# Fitting an antibody to a strand-and-loop surface of HypBA2

The site on beta-L-arabinobiosidase (HypBA2) from Bifidobacterium longum subsp. longum mixes charged and polar groups with an exposed proline and tyrosine. A binder must cover the nonpolar patches while replacing the hydrogen bonds that nearby groups make with water. All structures and outcomes here come from computed models of the complex, not from measurement.

Target sequence: TNVDSASKSTTNVAKDADVTGTTYAEKDTNYPAKNAVDGKTVMESFWGTKGSENKTDTLNIKFKDGKQKIDDIRLYFYQSSSSQTISGYAEPANYKLEYQKDDGTWAPIADQVRTPNYAGANYNRIQFTPVETTTIRVTFTPQAGMAVGVKEIEAYNT

Starting antibody Fv: VH: QVQLVQSGAEVKKPGASVKVSCKAFGYTFTGHYLHWVRQAPGQGLEWVGWINPYSGDTNYAQKFQGRVTMTRDTSISTAYMELSRLRSDDTAVYYCARVRWGYDAFDIWGQGTMVTVSS VL: DIQMTQSPSSVSASVGDRVTIACRASQSISSYLNWYQQRPGKAPQLLIYAASSLQSGVPSRFSGSGSGTDFTLTINSLQPEDFATYYCQQSYYTPWTFGGGTKLEIK

Modelled complex:
């Protein structure tokens, strides 16, 4: 019997994803893109965009197990706190979520419910009409004068 | 029924201020950004800015910086746009519009508010 | 800022015709391109979102295509109610910007 096409997963399918399509990483790689998919949400393990001259930077997530059905993304941003602060990083001003279609082109993930509706808090949960894809990407617009840090991105089929 | 209902037409003199309201019905007011877009008579559409009704954060087009203030009152699901130091080229229909997350398009528009600035 | 260039600025056509309107962005906007119809004296209405997705309630004679910088709105078999002004708009990066509009007139 074939049950995998209808199955839901409680597994984070973004963990250990291929991030080589990512547009920027800080020079000398203290904060490489792989930190966003390593399963750690601690403040010292994040992908950082400090030093980027790009107006936006894109984190590219190709799932290690190929095509997945997803409807739930969780973003954990680096955020200033009284206990630990790295200069020049703050939550993004905006982020856009896209998935790759079978023909290789990109489409916005539609019908998103964002909790909360601003970048911040403990994490941002984005629920949406399910998509089937091998690859997602998130494009971040930084706050003026700041860089973006992403501690983790998770993807689920809930 | 999802809709945005705006306040009525205004006639103002140069140098005055105007405050246009936009009341939301039929959806969770704080769950979507509201944008303001204007259209001078016989002209195209011009983006003024947005407000996040949840946080109160705003973003204004540079042309309006220092003259526009966008606010909201979440208890009555109403957004406001105030434009100060009015001049004749501010004469336009002012629209509020809702944005849905994901495709980031203006899916619901208010009926528009005509603001006429004349001496 | 991302500039949106629409062409033509006006087009004259007959009921039943096929009309194509072009929109070009000054830099890539992925698929964050929306099309609006505005009838005289009315607020704009969303026709197409995400370059090619049809808004609920919009007739199937409307279609959109393109990605990146070059986009097209197509109206097949024009109806009398389609004579209006059409705007493209990018939502990729603020400030969100509109094309100059295309007025579709009866021939």
């Amino acid at each position: 019997t074939n049950v995998d096409s209808a199955s839901k997963s409680t597994t984070n399918v973004a963990k250990d994803a291929d991030v080589t399509g990512t547009t920027y990483a800080e020079k000398d790689t203290n904060y490489p893109a792989k930190n966003a998919v390593d399963g750690k949400t601690v403040m010292e393990s994040f992908w950082g965009t400090k030093g980027s001259e790009n107006k936006t930077d894109t984190l590219n997530i190709k799932f290690k197990d190929g095509k997945q059905k997803i409807d739930d993304i969780r973003l954990y941003f680096y955020q200033s706190s009284s206990s630990q602060t790295i200069s020049g990083y703050a939550e993004p001003a905006n982020y856009k979520l896209e998935y790759q279609k079978d023909d290789g082109t990109w489409a916005p993930i539609a019908d998103q419910v964002r909790t909360p509706n601003y970048a911040g808090a403990n994490y941002n949960r984005i629920q949406f009409t399910p998509v089937e894809t091998t690859t997602i990407r998130v494009t971040f617009t930084p706050q003026a004068g700041m860089a973006v840090g992403v501690k983790e991105i998770e993807a689920y089929n809930t | 029924q999802v809709q945005l209902v705006q306040s009525g037409a205004e006639v103002k003199k140069p140098g005055a201020s105007v405050k246009v309201s936009c009341k939301a019905f039929g959806y969770t007011f704080t769950g979507h950004y509201l944008h303001w877009v204007r259209q001078a008579p016989g002209q195209g559409l011009e983006w003024v800015g947005w407000i996040n009704p949840y946080s109160g954060d705003t973003n204004y087009a540079q042309k309006f910086q220092g003259r526009v203030t966008m606010t909201r009152d979440t208890s009555i699901s109403t957004a406001y746009m105030e434009l100060s130091r009015l001049r004749s080229d501010d004469t336009a229909v002012y629209y509020c519009a809702r944005v849905r997350w994901g495709y980031d398009a203006f899916d619901i528009w208010g009926q528009g508010t005509m603001v006429t600035v004349s001496s | 800022d991302i500039q949106m260039t629409q062409s033509p600025s006006s087009v004259s056509a007959s009921v039943g015709d096929r009309v194509t309107i072009a929109c070009r962005a000054s830099q890539s906007i992925s698929s964050y391109l929306n099309w609006y119809q505005q009838r005289p004296g009315k607020a704009p209405q969303l026709l197409i979102y995400a370059a090619s997705s049809l808004q609920s309630g919009v007739p199937s004679r409307f279609s959109g295509s393109g990605s990146g910088t070059d986009f097209t709105l197509t109206i097949n078999s024009l109806q009398p109610e389609d004579f209006a002004t059409y705007y493209c708009q990018q939502s990729y990066y603020t400030p969100w910007t509109f094309g100059g509009g295309t007025k579709l007139e009866i021939k």

Numbering is sequential along each chain. Binder residues carry HC (heavy chain) or LC (light chain), and unprefixed residues belong to the target. Each design is compared with the incumbent, the best so far.

At the start, HC Y54 rests against Y118, HC W101 against R114, and LC Y32 across K96, E98 and P108. Salt bridges join HC D104 to K96 and HC R100 to D111.

## Design 1: HC H32→Y, HC Y54→N

These mutations in CDR-H1 and CDR-H2 give a large predicted loss. HC H32 has no steady contact to lose, whereas HC Y54 gives up the ring that meets Y118. The new complex is too uncertain to interpret, and the starting design stays.

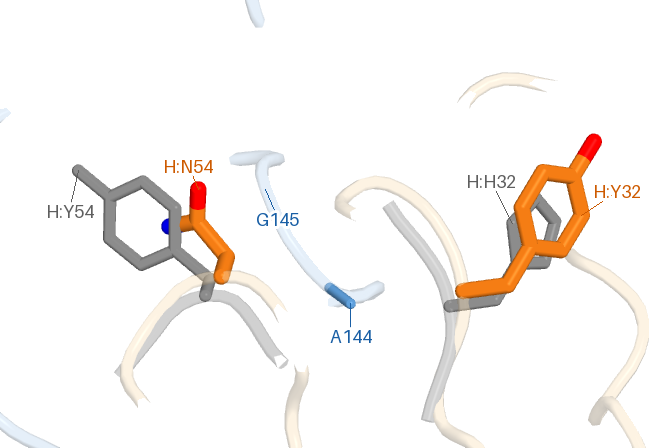
HC Y54→N and HC H32→Y near target A144 and G145 (blue), with old side chains gray, new ones orange, and the old binder overlaid on the new pose. In every panel, a dashed line is a polar contact in that particular model; the description keeps to bonds found in a majority of the models.

## Design 2: HC Y54→N, HC W101→Y

Pairing the same asparagine with a smaller CDR-H3 ring is far inferior by the score. The partners of Y118 and R114 change together, and no reliable placement emerges, so neither mutation can be blamed alone.

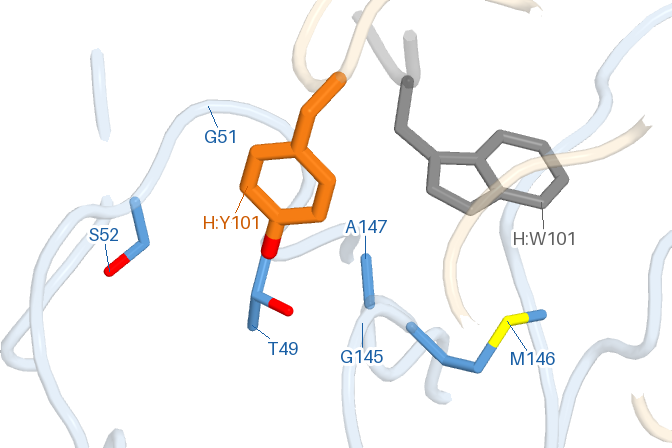
HC W101→Y near T49, S52 and M146, with the old binder overlaid on the new pose.

## Design 3: HC Y54→N, LC T94→F

This pair is probably a predicted loss and is set aside. HC N54 still lies against Y118, and LC F94 in CDR-L3 reaches T141, where threonine had no steady partner. HC W101 adds contact with N117, and HC Y103 hydrogen-bonds to D111. These additions may not repay the missing tyrosine ring.

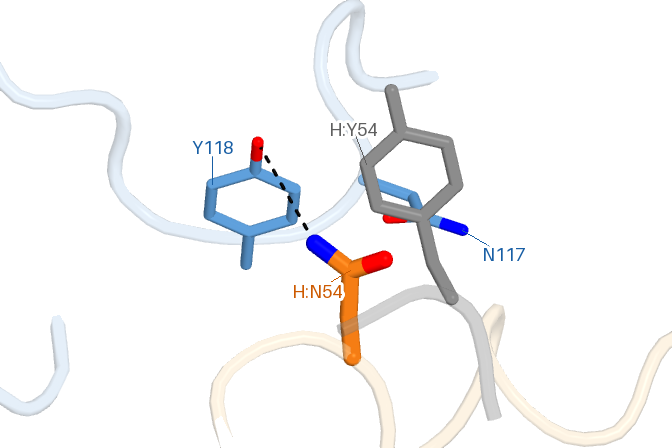
HC Y54→N beside N117 and Y118.

## Design 4: HC Y54→R

With this mutation alone, the antibody is expected to be a much weaker binder. The model no longer settles on a trustworthy arrangement. A long, positively charged side chain plausibly suits the space beside Y118 less well than tyrosine.

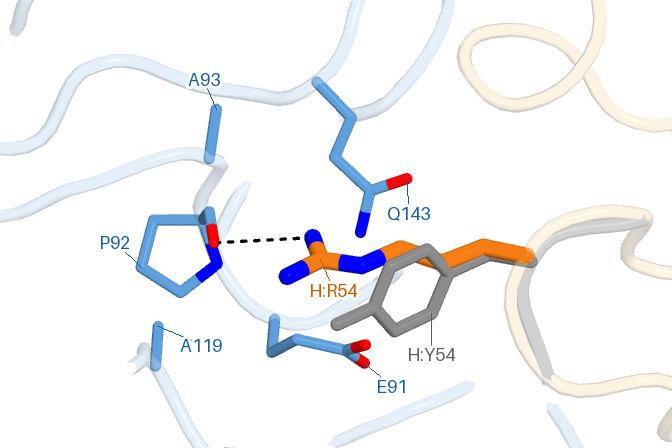
HC Y54→R near E91, A93 and Q143, with the old binder overlaid on the new pose.

## Design 5: HC Y54→D, LC Q27→E, LC S53→R, LC Y92→W, LC T94→Y

This set is predicted to bind better and becomes the incumbent. In CDR-L3, LC W92 covers K96 and T139, which tyrosine only grazed; a broad indole can shelter lysine's hydrocarbon stem. HC D54 keeps contact with Y118 and adds a hydrogen bond to it, while HC Y33 also closes against Y118.

LC R53 brushes A110, LC Y94 skims N94 and T141, and LC E27 has no steady partner. The gain belongs to the set as a whole.

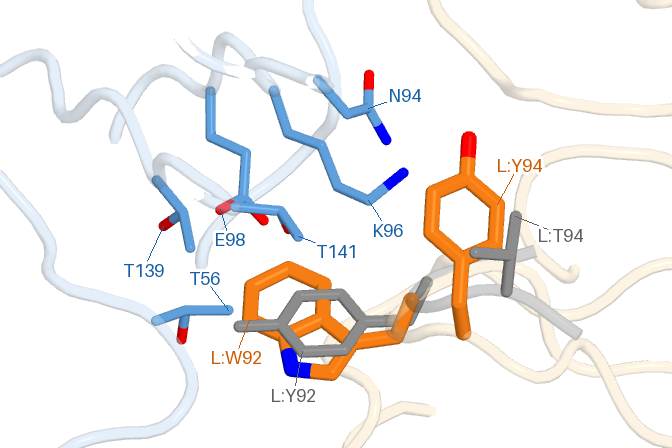
LC Y92→W and LC T94→Y beside N94, K96, T139 and T141.

## Design 6: HC W101→Y

By itself, this mutation is probably inferior by the score and is not kept. Tryptophan spans R114, N117 and Y118. Tyrosine instead meets V113, R114 and N117 and hydrogen-bonds to the R114 backbone. Further bonds appear elsewhere, to the Q112 and L97 backbones, so the contacts do not readily explain the result.

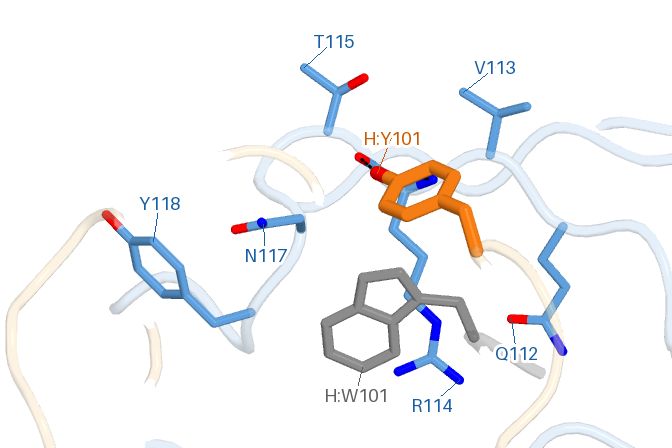
HC W101→Y beside V113, R114, N117 and Y118.

## Design 7: LC S91→E

Glutamate here in CDR-L3 brings a large predicted loss. LC S91 hydrogen-bonds to K96 through its backbone, while the mutant cannot be placed reliably. An acid near lysine looks attractive, but K96 already pairs with HC D104, and there may be no room for a larger, charged group.

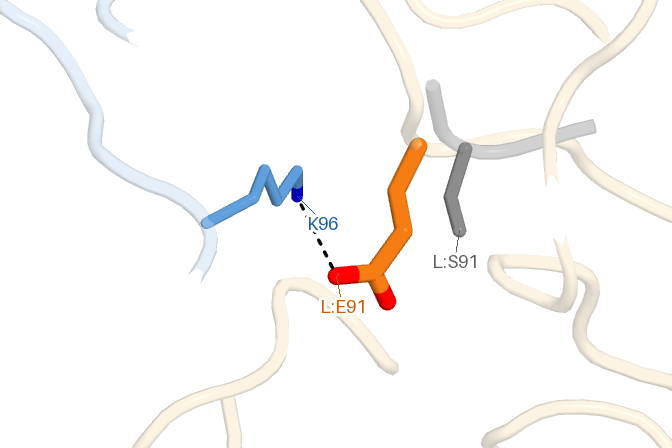
LC S91→E beside K96.

## Design 8: HC H32→Y, HC W101→Y, HC G102→A, LC Y93→T

Together these are superior by the score, and all carry forward. HC A102 settles against Q112, which glycine hardly reached, plausibly through its added methyl. HC Y101 keeps N117 and Y118 but leaves R114. HC Y32, like histidine, only grazes N117.

LC T93 largely withdraws from K55 and T56, while K55 gains a salt bridge with LC D1 and a bond to the LC Y94 backbone. HC W50 meets A93. The set prevails despite losing the bridge from HC R100 to D111 and the contact of HC Y103 with A110.

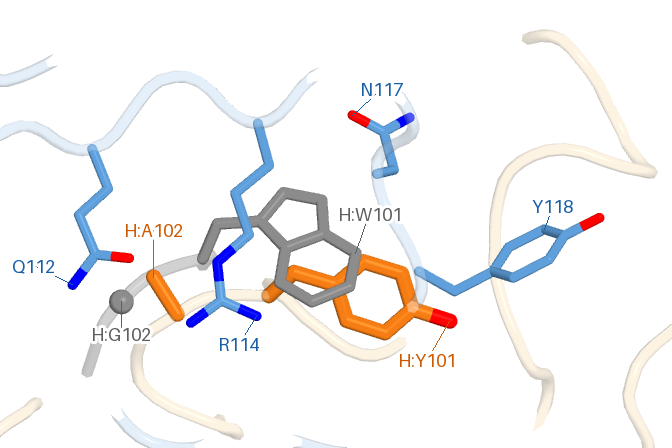
HC W101→Y and HC G102→A beside Q112, R114, N117 and Y118.

## Design 9: HC N52→M, LC S30→H, LC S31→Y, LC W92→Y

This combination is predicted to bind far worse. In the incumbent's CDR-L1, LC S30 hydrogen-bonds to E98 and LC S31 sits against P108, while HC N52 is marginal to Y118. Bulkier replacements may crowd these spots, and the indole over K96 is gone too, but no dependable geometry is available to check either idea.

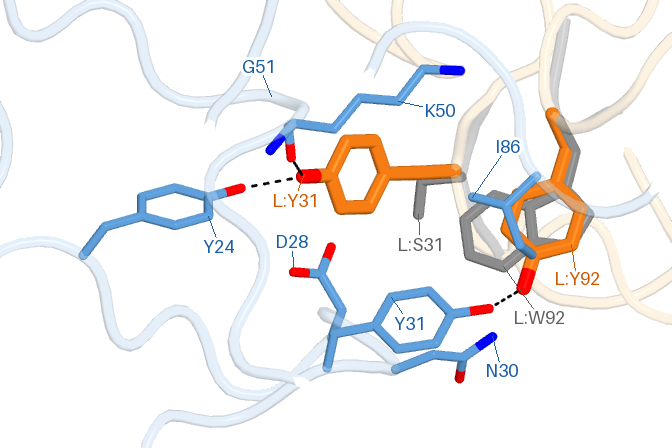
LC W92→Y and LC S31→Y near target D28, Y31 and K50, with the old binder overlaid on the new pose.

## Design 10: HC Y103→R, LC Y32→W, LC S91→Q, LC W92→E

The result is a large predicted loss. The mutations replace the light-chain partners of K96, along with HC Y103, which touches P108 and bonds to the backbone of I109, D111 and Q112. The antibody moves to another patch: HC R103 lies along G51 to E53, LC W32 meets D28, LC Q91 bonds to K50 and S87, and LC E92 sits near the like-charged D28. Disrupting the original cluster plausibly causes the move.

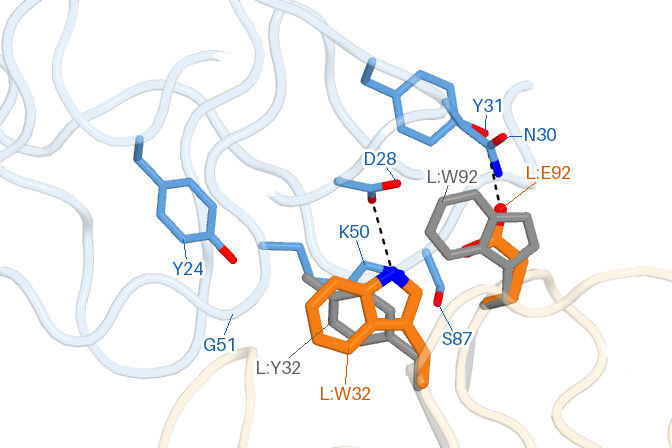
LC W92→E and LC Y32→W near D28, K50 and S87, with the old binder overlaid on the new pose.

## Design 11: HC D54→N, HC D57→N, HC R100→W, LC W96→Y

This design is expected to be a stronger binder and takes over as incumbent. In CDR-H2, HC N54 preserves both the packing and the hydrogen bond with Y118, and HC N57 turns a glancing contact with Q143 into a hydrogen bond. Neutral amides may supply these bonds at a lower cost of shedding water than acids.

HC W100, like the arginine it replaces, has no steady contact, and LC Y96 just reaches N94 and K96. LC Y32 gains a bond to the L97 backbone. No mutation's share is isolated.

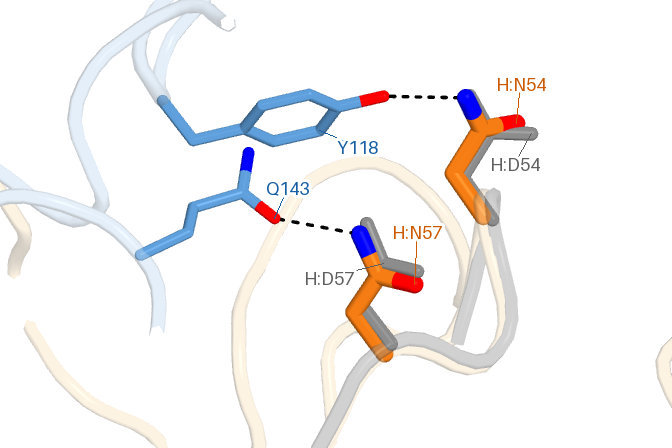
HC D54→N and HC D57→N beside Y118 and Q143.

## Design 12: HC Y32→H, HC Y33→A, HC A102→S

Predicted binding is about unchanged, so the incumbent stays. HC H32 remains peripheral, HC S102 keeps contact with Q112, and HC A33 loses Y118. The CDR-H1 rings appear dispensable in this combination.

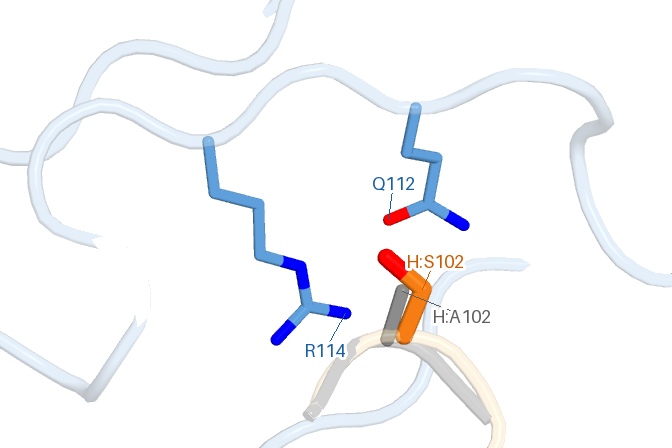
HC A102→S beside Q112 and R114.

## Design 13: LC W92→F

The phenylalanine variant is predicted to bind worse. Tryptophan covers K96 and T139 and bonds to K96 through its backbone, whereas phenylalanine only brushes K96. LC Y32 also loses its bond to L97, although HC Y103 gains contact with P108. Ring size seems to matter here.

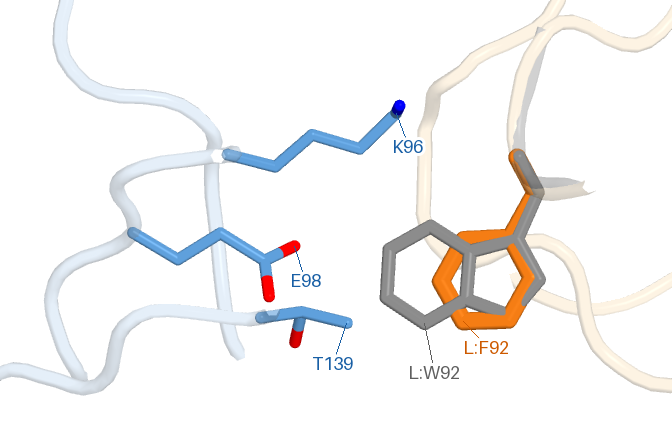
LC W92→F beside K96, E98 and T139.

## Design 14: HC N52→H, HC V99→I

This pair is roughly level by the score and is not adopted. HC H52 sits more fully against Y118 than asparagine does, and HC I99, like valine, has no steady contact. HC Y32 gains N117 and the HC Y101 backbone bonds to N94, but the bonds from LC Y32 to L97 and LC Y94 to N94 disappear, perhaps offsetting them.

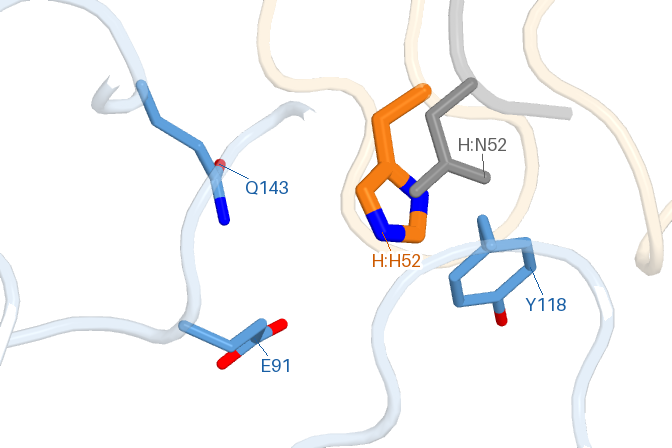
HC N52→H beside E91, Y118 and Q143.

## What this target wants

Design 11 is the overall best and is predicted to bind far better than the start. It accumulates the mutations of designs 5, 8 and 11, and its interface is modelled with confidence.

Final sequence: VH: QVQLVQSGAEVKKPGASVKVSCKAFGYTFTGYYLHWVRQAPGQGLEWVGWINPNSGNTNYAQKFQGRVTMTRDTSISTAYMELSRLRSDDTAVYYCARVWYAYDAFDIWGQGTMVTVSS VL: DIQMTQSPSSVSASVGDRVTIACRASESISSYLNWYQQRPGKAPQLLIYAASRLQSGVPSRFSGSGSGTDFTLTINSLQPEDFATYYCQQSWTYPYTFGGGTKLEIK

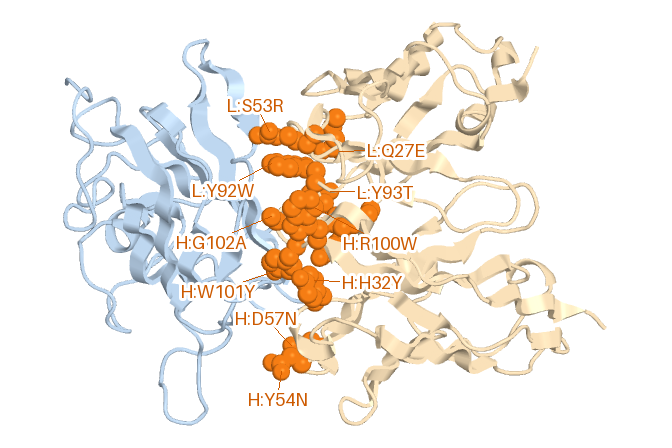
The final complex, with the target pale blue, the binder pale orange, and side chains that differ from the start as orange spheres.

The predictions favor enclosing K96 with a broad indole at LC W92, a ring at LC Y32, an acid at HC D104 and a small residue at LC S91. Single mutations support the tryptophan and serine most directly. Nearby, the modelled interface uses small polar LC S30 and LC S31 against E98 and P108, LC Y94 against N94 and T141, and LC D1 against K55.

On the heavy chain, the favored combination offers amides at HC N54 and HC N57 to Y118 and Q143, an aromatic at HC 101 along R114, N117 and Y118, a small residue at HC 102 against Q112, and HC Y103 bonded to the target backbone. Context matters, since HC N54 and HC Y101 also occur in predicted losses.

The predictions argue against arginine at HC 54, glutamate at LC 91, a smaller ring at LC 92, and replacing several partners of K96 and P108 at once.